Biochemist: The target is the YCII-related domain-containing protein from a Porticoccaceae bacterium, and the binder is a nanobody. Both are numbered sequentially along the chain shown, not by an antibody scheme.
Target sequence: MPYLVLCNDSFDGETLRNQYLQEHLKYIEDVLGKICVAGPTIKFGDQYSGSCFIYKTDELASAKKLLENDPYHMRGVYKSCSFVRFVPAAGNWIGGVTW
Starting nanobody: QVQLVESGGGVVQPGRSLRLSCAASGSLSGIILVGWYRQAPGKQRELVASIYVGGRAGNYADSVKGRFTISRDNSKNTMYLQMNSLKPEDTAVYYCYALKSLDEDEYTIEQENYWGQGTQVTVSS

Here is the predicted structure of the unmutated complex.
Amino acid sequence: MPYLVLCNDSFDGETLRNQYLQEHLKYIEDVLGKICVAGPTIKFGDQYSGSCFIYKTDELASAKKLLENDPYHMRGVYKSCSFVRFVPAAGNWIGGVTW
Amino acid sequence: QVQLVESGGGVVQPGRSLRLSCAASGSLSGIILVGWYRQAPGKQRELVASIYVGGRAGNYADSVKGRFTISRDNSKNTMYLQMNSLKPEDTAVYYCYALKSLDEDEYTIEQENYWGQGTQVTVSS
């Protein structure tokens, strides 16, 4: 049962994303077995304004550690990150419905 | 609440060295990254060097690699920027920087930026 983590960028987030992209991608690859899906988010226009991670863990502390070890967290890309427990009930990515 | 105080700026000739210091005080628990930014007249503020709390290696802007070295003295809550082989293009106000990560509540992490007042570095013949 995964945790959904929604992160919103800091003011400098665009610059920091560009500067630290390769460190971030390397980290994502290293922990890929713990990730259901991850990607940047867009609020307005074409510019990334945050990230969404769905981590494969049912423990809040484990989800926090996964986010905290991400170079984007460590370099201040994110202003805030919110954690909620997520129950995947339906979707093409999960093979349809769970009912 | 983190307070950062820089010192060590000045006027030097090209090719010379300066060492900047940044003393940190206040509530220091939760700081995860410290570093130096600079801003030249008419330009945007740019990262110069940073280092993770607990990390050994610094991260540097390409323009200063091999010339500048960031270091920390944990016993004094002080970090340093050793600036060697200074060039006129290094002229700027240098700012000490700290990033603090806090649990806002059980389900939310927030980050806060802290800045020093700046110290002027001028490299001219």
Every structure and every outcome we discuss here is computed, not measured. The first trial changes Leu33, in CDR1, which packs on the target's Arg75. The swap is Leu33 to Phe. How does it fare?

Structural biologist: It comes out far behind in the prediction, so the starting design stays the incumbent. With Phe33 the model no longer settles on a trustworthy placement of the nanobody, so there are no new contacts to read. One inference is that the larger aromatic ring is too bulky for this spot.

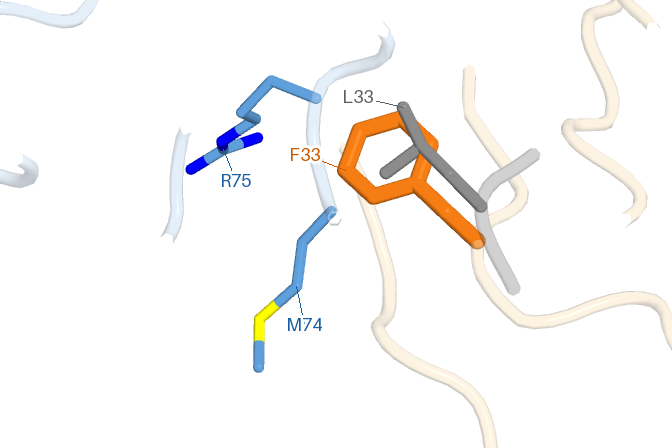
Leu33 to Phe near the target's Met74 and Arg75, with the old side chain in gray, the new one in orange and the target's residues in blue. Dashes in these pictures mark polar contacts in a single prediction; the discussion ignores those that don't recur across predictions.

Biochemist: Next is a CDR3 residue with no steady contact to the target: Asn113 to Lys, on its own. What happens?

Structural biologist: This one ranks far better and becomes the incumbent, so Lys113 is carried forward. The new side chain forms a salt bridge with the target's Asp12 and hydrogen bonds to Ser10 and to the backbone of Gly76, and it also packs on Gly76. The binder's Arg45 gives up its own salt bridge with Asp12, and Asn59 loses a hydrogen bond to Tyr20. The likely reason for the gain is opposite charge: a lysine suits a spot beside an aspartate.

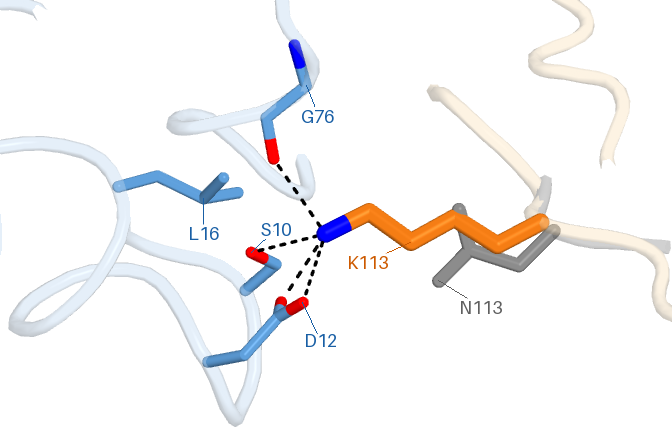
Asn113 to Lys beside the target's Ser10, Asp12, Leu16 and Gly76.

Biochemist: Now two swaps together. Asn59 to Asp is in CDR2, where Asn59 packs on Arg75. Tyr107 to Phe is in CDR3, where Tyr107 packs on Leu60 and pairs backbone to backbone with Phe83.

Structural biologist: The pair comes out ahead in the prediction, and both swaps join the incumbent. Asp59 now hydrogen-bonds to the target's Tyr20 instead of packing on Arg75. Phe107 keeps both of the contacts Tyr107 had, which suggests that the lost hydroxyl was doing little there. Ser101 also gains a hydrogen bond to His73. The trial can't say which swap deserves the credit.

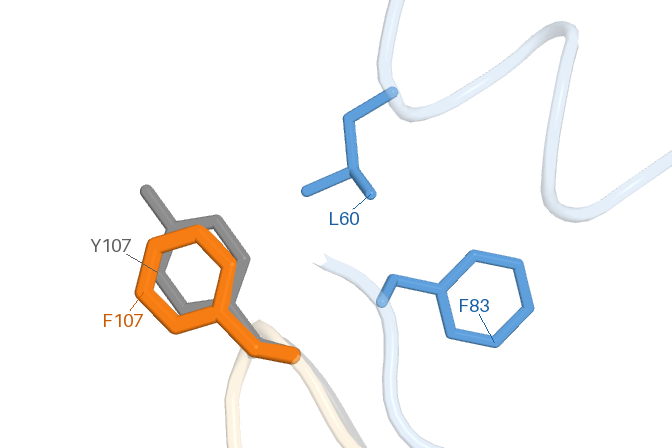
Tyr107 to Phe against the target's Leu60 and Phe83.

Biochemist: The next pair is Ile32 to Val in CDR1, where Ile32 packs on Met74, and Gly58 to Leu in CDR2, where the glycine's backbone hydrogen-bonds to Arg75.

Structural biologist: Together they rank worse, and the incumbent stands. Val32 loses its hold on Met74, and Leu58 loses the backbone hydrogen bond. Asp59 picks up a salt bridge with Arg75, but Ser101 and Gln111 both lose hydrogen bonds to His73. Val32 may simply be too short to reach the methionine, though the two swaps can't be separated.

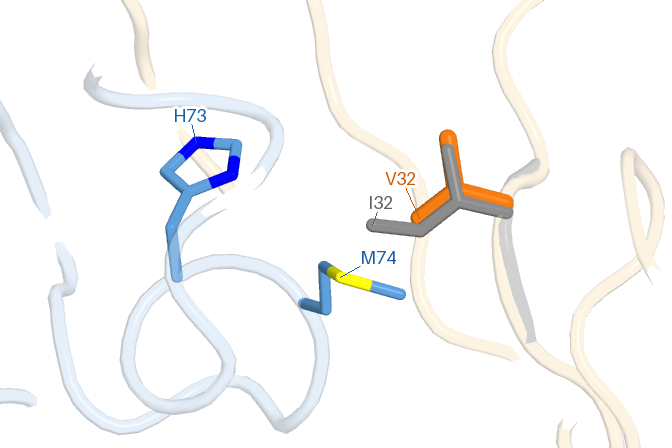
Ile32 to Val near the target's His73 and Met74.

Biochemist: Then Tyr52 to Phe in CDR2, where Tyr52 packs on Met74 and Arg75 and hydrogen-bonds to Arg75. It is paired with Ile109 to Ser in CDR3, where Ile109 packs on Lys64, Glu68 and Phe83.

Structural biologist: That pair also comes out behind. Phe52 keeps the packing but not the hydrogen bond. Ser109 keeps only the backbone pairing with Cys81, and all its side-chain packing is gone. Ser50 and Ser101 each lose a hydrogen bond as well. A small polar serine probably can't replace isoleucine's greasy bulk, but this trial doesn't isolate that effect.

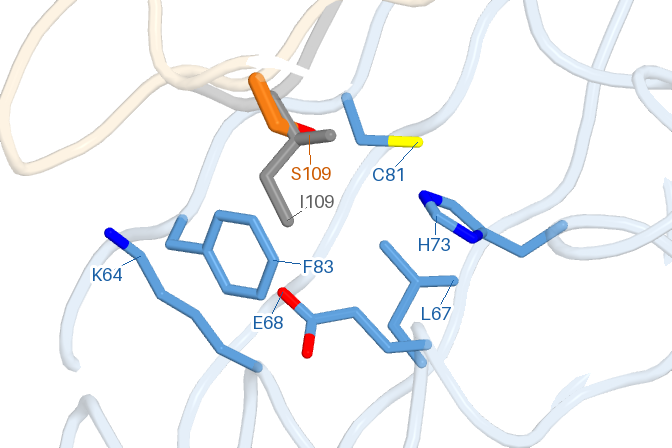
Ile109 to Ser among the target's Lys64, Leu67, Glu68, His73, Cys81 and Phe83.

Biochemist: Tyr52 to Phe returns, this time with Glu110 to Arg. Glu110 is in CDR3 and packs on Ser80.

Structural biologist: In this company it ranks better, and Phe52 and Arg110 both enter the incumbent. Phe52 still packs on Met74 and Arg75 without the tyrosine's hydrogen bond. Arg110 makes only light contact with Lys79 and Ser80. Ser50 loses its hydrogen bond to Arg75, and Gln111 loses one of its links to Lys79. The listed contacts show more losses than gains, so they don't explain the improvement.

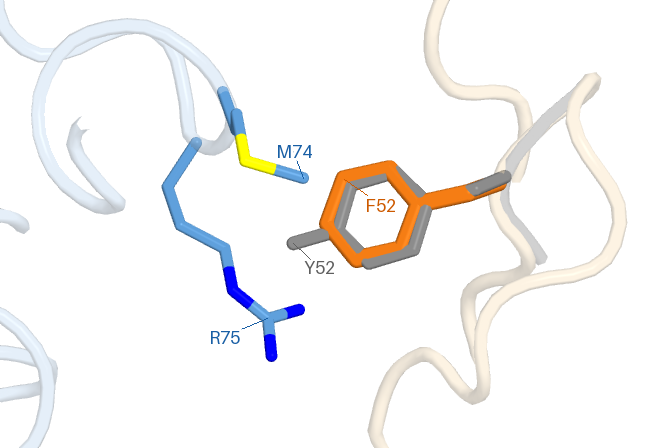
Tyr52 to Phe over the target's Met74 and Arg75.

Biochemist: Two CDR3 swaps follow: Asp103 to Leu and Phe107 to Gly. Asp103 has a salt bridge with Lys64 but sits close to Glu68, which carries the same charge.

Structural biologist: The double swap comes out behind in the prediction, and the incumbent stays. Leu103 packs on Lys64 but cannot form the salt bridge. Gly107 keeps its backbone pairing with Phe83 and loses the packing on Leu60. Losing a charge pair and a hydrophobic side chain together plausibly hurts, in unknown shares.

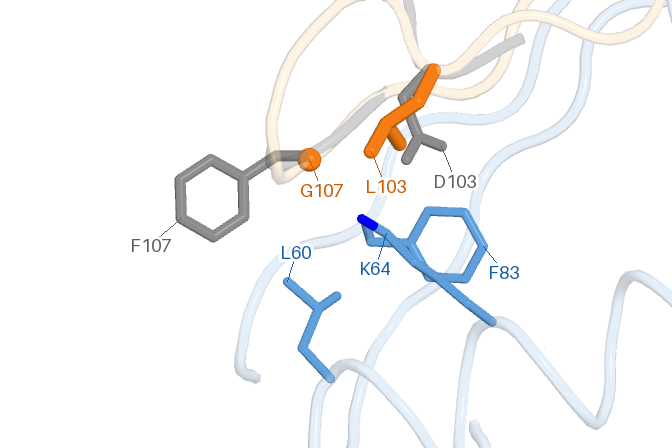
Asp103 to Leu and Phe107 to Gly near the target's Leu60, Lys64 and Phe83.

Biochemist: What about Thr108 to Leu with Ile109 to Val? Thr108, also in CDR3, only grazes Cys81 and Ser82.

Structural biologist: It ranks worse, so neither is kept. Leu108 now packs on Ser82. Val109 still packs on Phe83 but drops Lys64 and Glu68. The shorter valine probably covers less of the surface, though Leu108 may contribute too.

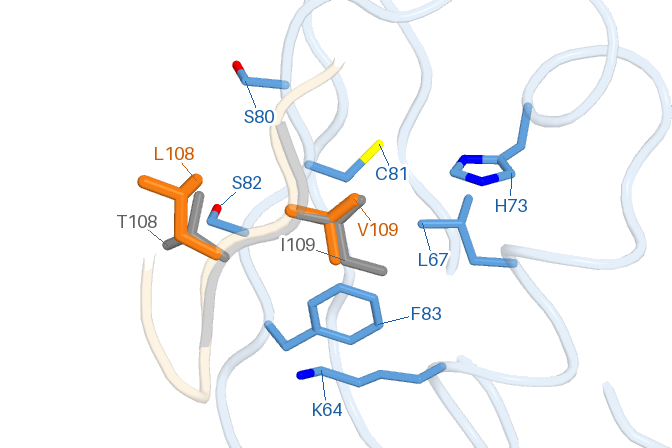
Thr108 to Leu and Ile109 to Val near target residues including Lys64, Ser82 and Phe83.

Biochemist: The next pair is Ile109 to Lys and Gln111 to Trp. Gln111, in CDR3, hydrogen-bonds to His73 and packs on it.

Structural biologist: This pair comes out far behind. Lys109 gains a salt bridge with Glu68, and Trp111 packs widely, from His73 to Cys81. Meanwhile Asp103 loses its salt bridge with Lys64, and Ile32 lets go of Met74. More contact at the swapped positions may be costing contact elsewhere, but the pair can't be split.

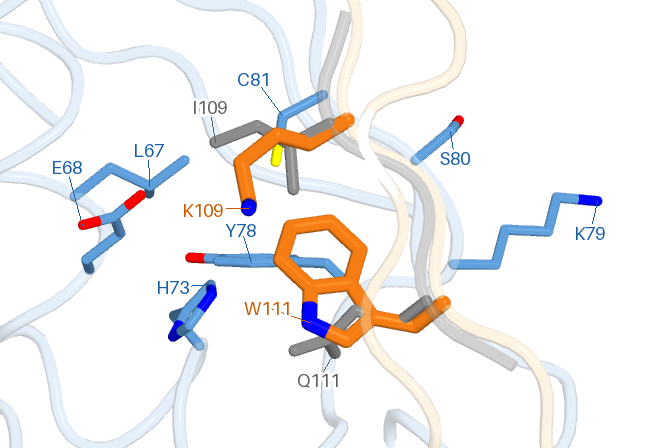
Ile109 to Lys and Gln111 to Trp near target residues including Glu68, His73 and Lys79.

Biochemist: Leu33 comes up again, now to Trp, alongside Arg110 to Lys. In the incumbent both residues touch the target only lightly.

Structural biologist: That ranks worse. Trp33 packs on Arg75, and Lys110 touches Lys79 and Ser80 as lightly as Arg110 did. Asp59 trades its hydrogen bonds to Gln19 and Tyr20 for a salt bridge with Arg75, and Gly58 loses its backbone hydrogen bond. The bulky tryptophan may be disturbing its CDR2 neighbors, though Lys110 can't be ruled out.

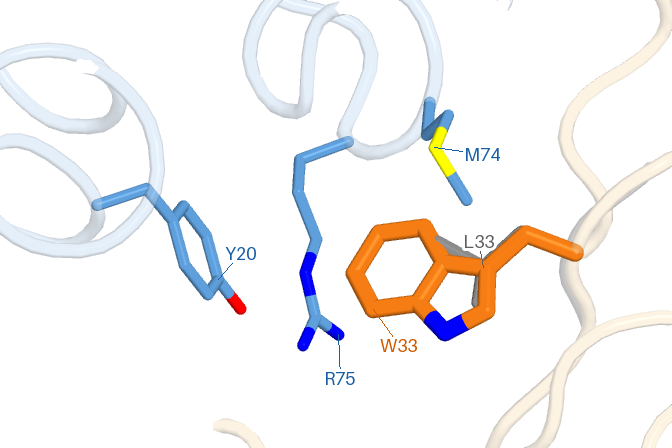
Leu33 to Trp near the target's Tyr20, Met74 and Arg75.

Biochemist: A single swap next: Ser101 to Lys in CDR3, where the serine hydrogen-bonds to His73.

Structural biologist: It comes out far behind in the prediction. Lys101 gains a salt bridge with Glu68 but loses the hydrogen bond to His73, and Ile32 no longer packs on Met74. A long charged side chain seems a poor replacement for a small polar one here, yet the contacts alone don't account for so large a drop.

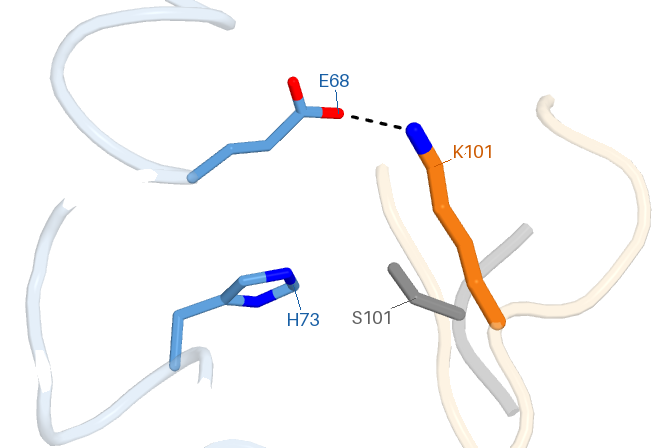
Ser101 to Lys beside the target's Glu68 and His73.

Biochemist: Asp103 to Thr, alone, removes the charge but keeps a polar side chain. Does that serve?

Structural biologist: No, it ranks worse. Thr103 only brushes Lys64. The swap also removes the like-charge closeness to Glu68, but that relief evidently doesn't make up for the lost salt bridge.

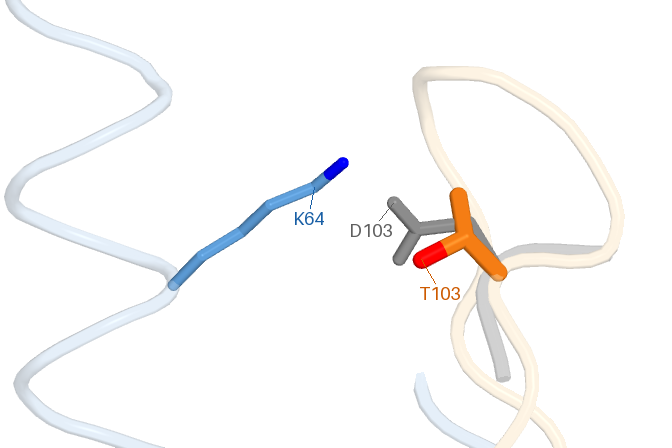
Asp103 to Thr beside the target's Lys64.

Biochemist: Then Arg56 to Tyr in CDR2, where Arg56 lightly touches Met74, with Glu106 to Ile in CDR3. Glu106 packs on Leu60, and its backbone hydrogen-bonds to Lys64.

Structural biologist: The pair comes out behind. Tyr56 has no steady contact. Ile106 keeps the backbone hydrogen bond but, despite being greasy, loses the packing on Leu60. Those small losses fit the result without showing which swap matters more.

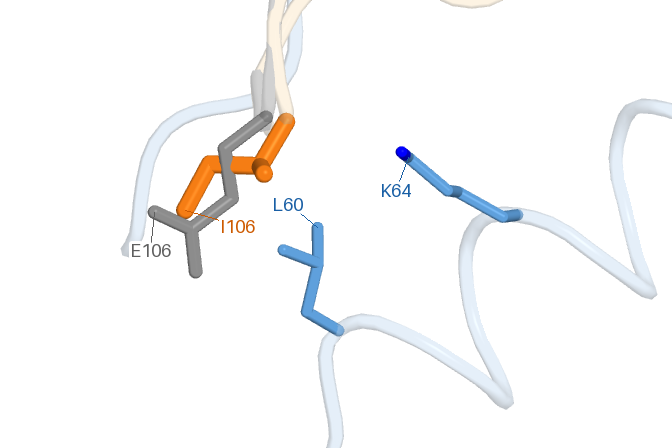
Glu106 to Ile near the target's Leu60 and Lys64.

Biochemist: Now a larger side chain at 109: Ile109 to Phe, with Arg110 to Gly.

Structural biologist: This ranks worse too. Phe109 keeps all of isoleucine's contacts and adds Leu67 and His73, while Gly110 touches the target as lightly as Arg110 did. The contacts don't explain the result. Perhaps the bulkier ring fits less comfortably, or perhaps the glycine is to blame.

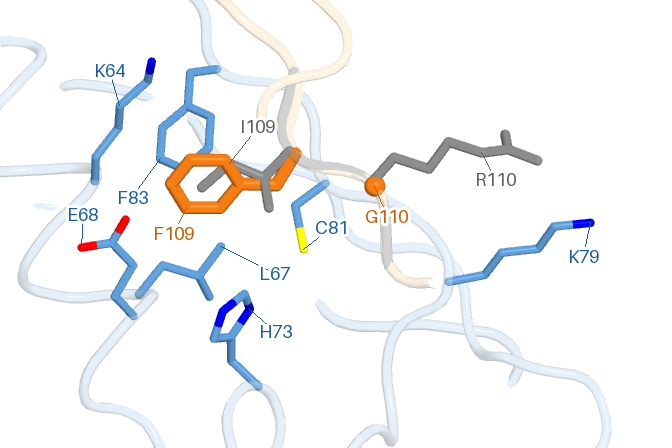
Ile109 to Phe and Arg110 to Gly near target residues including Leu67, Glu68 and His73.

Biochemist: And Phe107 to Leu, on its own?

Structural biologist: It comes out level with the incumbent, which is kept. Leu107 packs on Leu60 and pairs with Phe83 just as Phe107 does. Apparently a hydrophobic side chain is enough, aromatic or not.

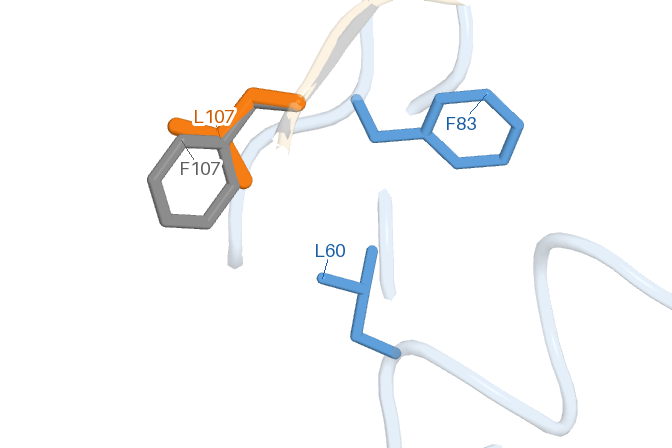
Phe107 to Leu against the target's Leu60 and Phe83.

Biochemist: Asp103 to Arg reverses the charge. Does Glu68 make that worthwhile?

Structural biologist: It ranks worse, and the incumbent stands. Arg103 does form a salt bridge with Glu68, but it now sits close to Lys64, which has the same charge. One favorable pair is exchanged for another, and the aspartate's version is still preferred.

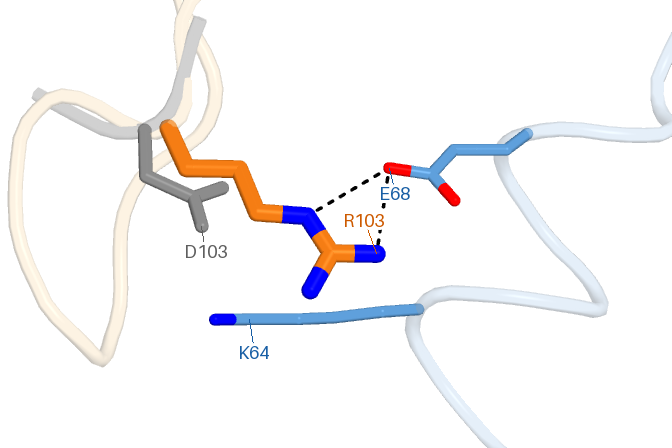
Asp103 to Arg between the target's Lys64 and Glu68.

Biochemist: So which design is the overall best?

Structural biologist: It is the incumbent from the trial that brought in Phe52 and Arg110. It also carries Asp59, Phe107 and Lys113, and it ranks far better than the starting design, with a confident predicted interface.
Best design: QVQLVESGGGVVQPGRSLRLSCAASGSLSGIILVGWYRQAPGKQRELVASIFVGGRAGDYADSVKGRFTISRDNSKNTMYLQMNSLKPEDTAVYYCYALKSLDEDEFTIRQEKYWGQGTQVTVSS

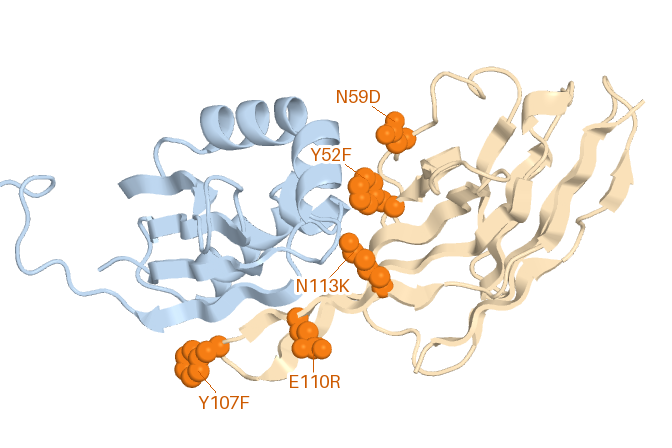
The whole final complex, with the target in pale blue, the nanobody in pale orange and the side chains that differ from the start as orange spheres.

Biochemist: What, then, does this target want from a binder?

Structural biologist: The predictions favor a few clear features, mostly in CDR3. The best supported is a lysine at 113, facing Asp12, because that swap was tried alone. Position 103 favors an acid facing Lys64: Thr and Arg each fall behind alone, and Leu does so in a pair. Position 101 favors a small polar serine near His73, not a lysine. Position 107 favors a hydrophobic side chain on Leu60, and Phe and Leu serve equally.

Position 109 seems to want isoleucine, since Ser, Val, Lys and Phe all fall behind, though always in pairs. In CDR1, Leu33 is best left alone: Phe is far behind by itself, and Trp is behind in a pair. The evidence is softer for keeping Ile32, Gly58, Glu106 and Gln111, and for choosing Asp59, Phe52 and Arg110, because those were only tested in company.

The things to avoid are bulky aromatics at 33, a lost or reversed charge at 103, and the assumption that more contacts mean a better design. Several swaps here gain a salt bridge or extra packing and still rank worse.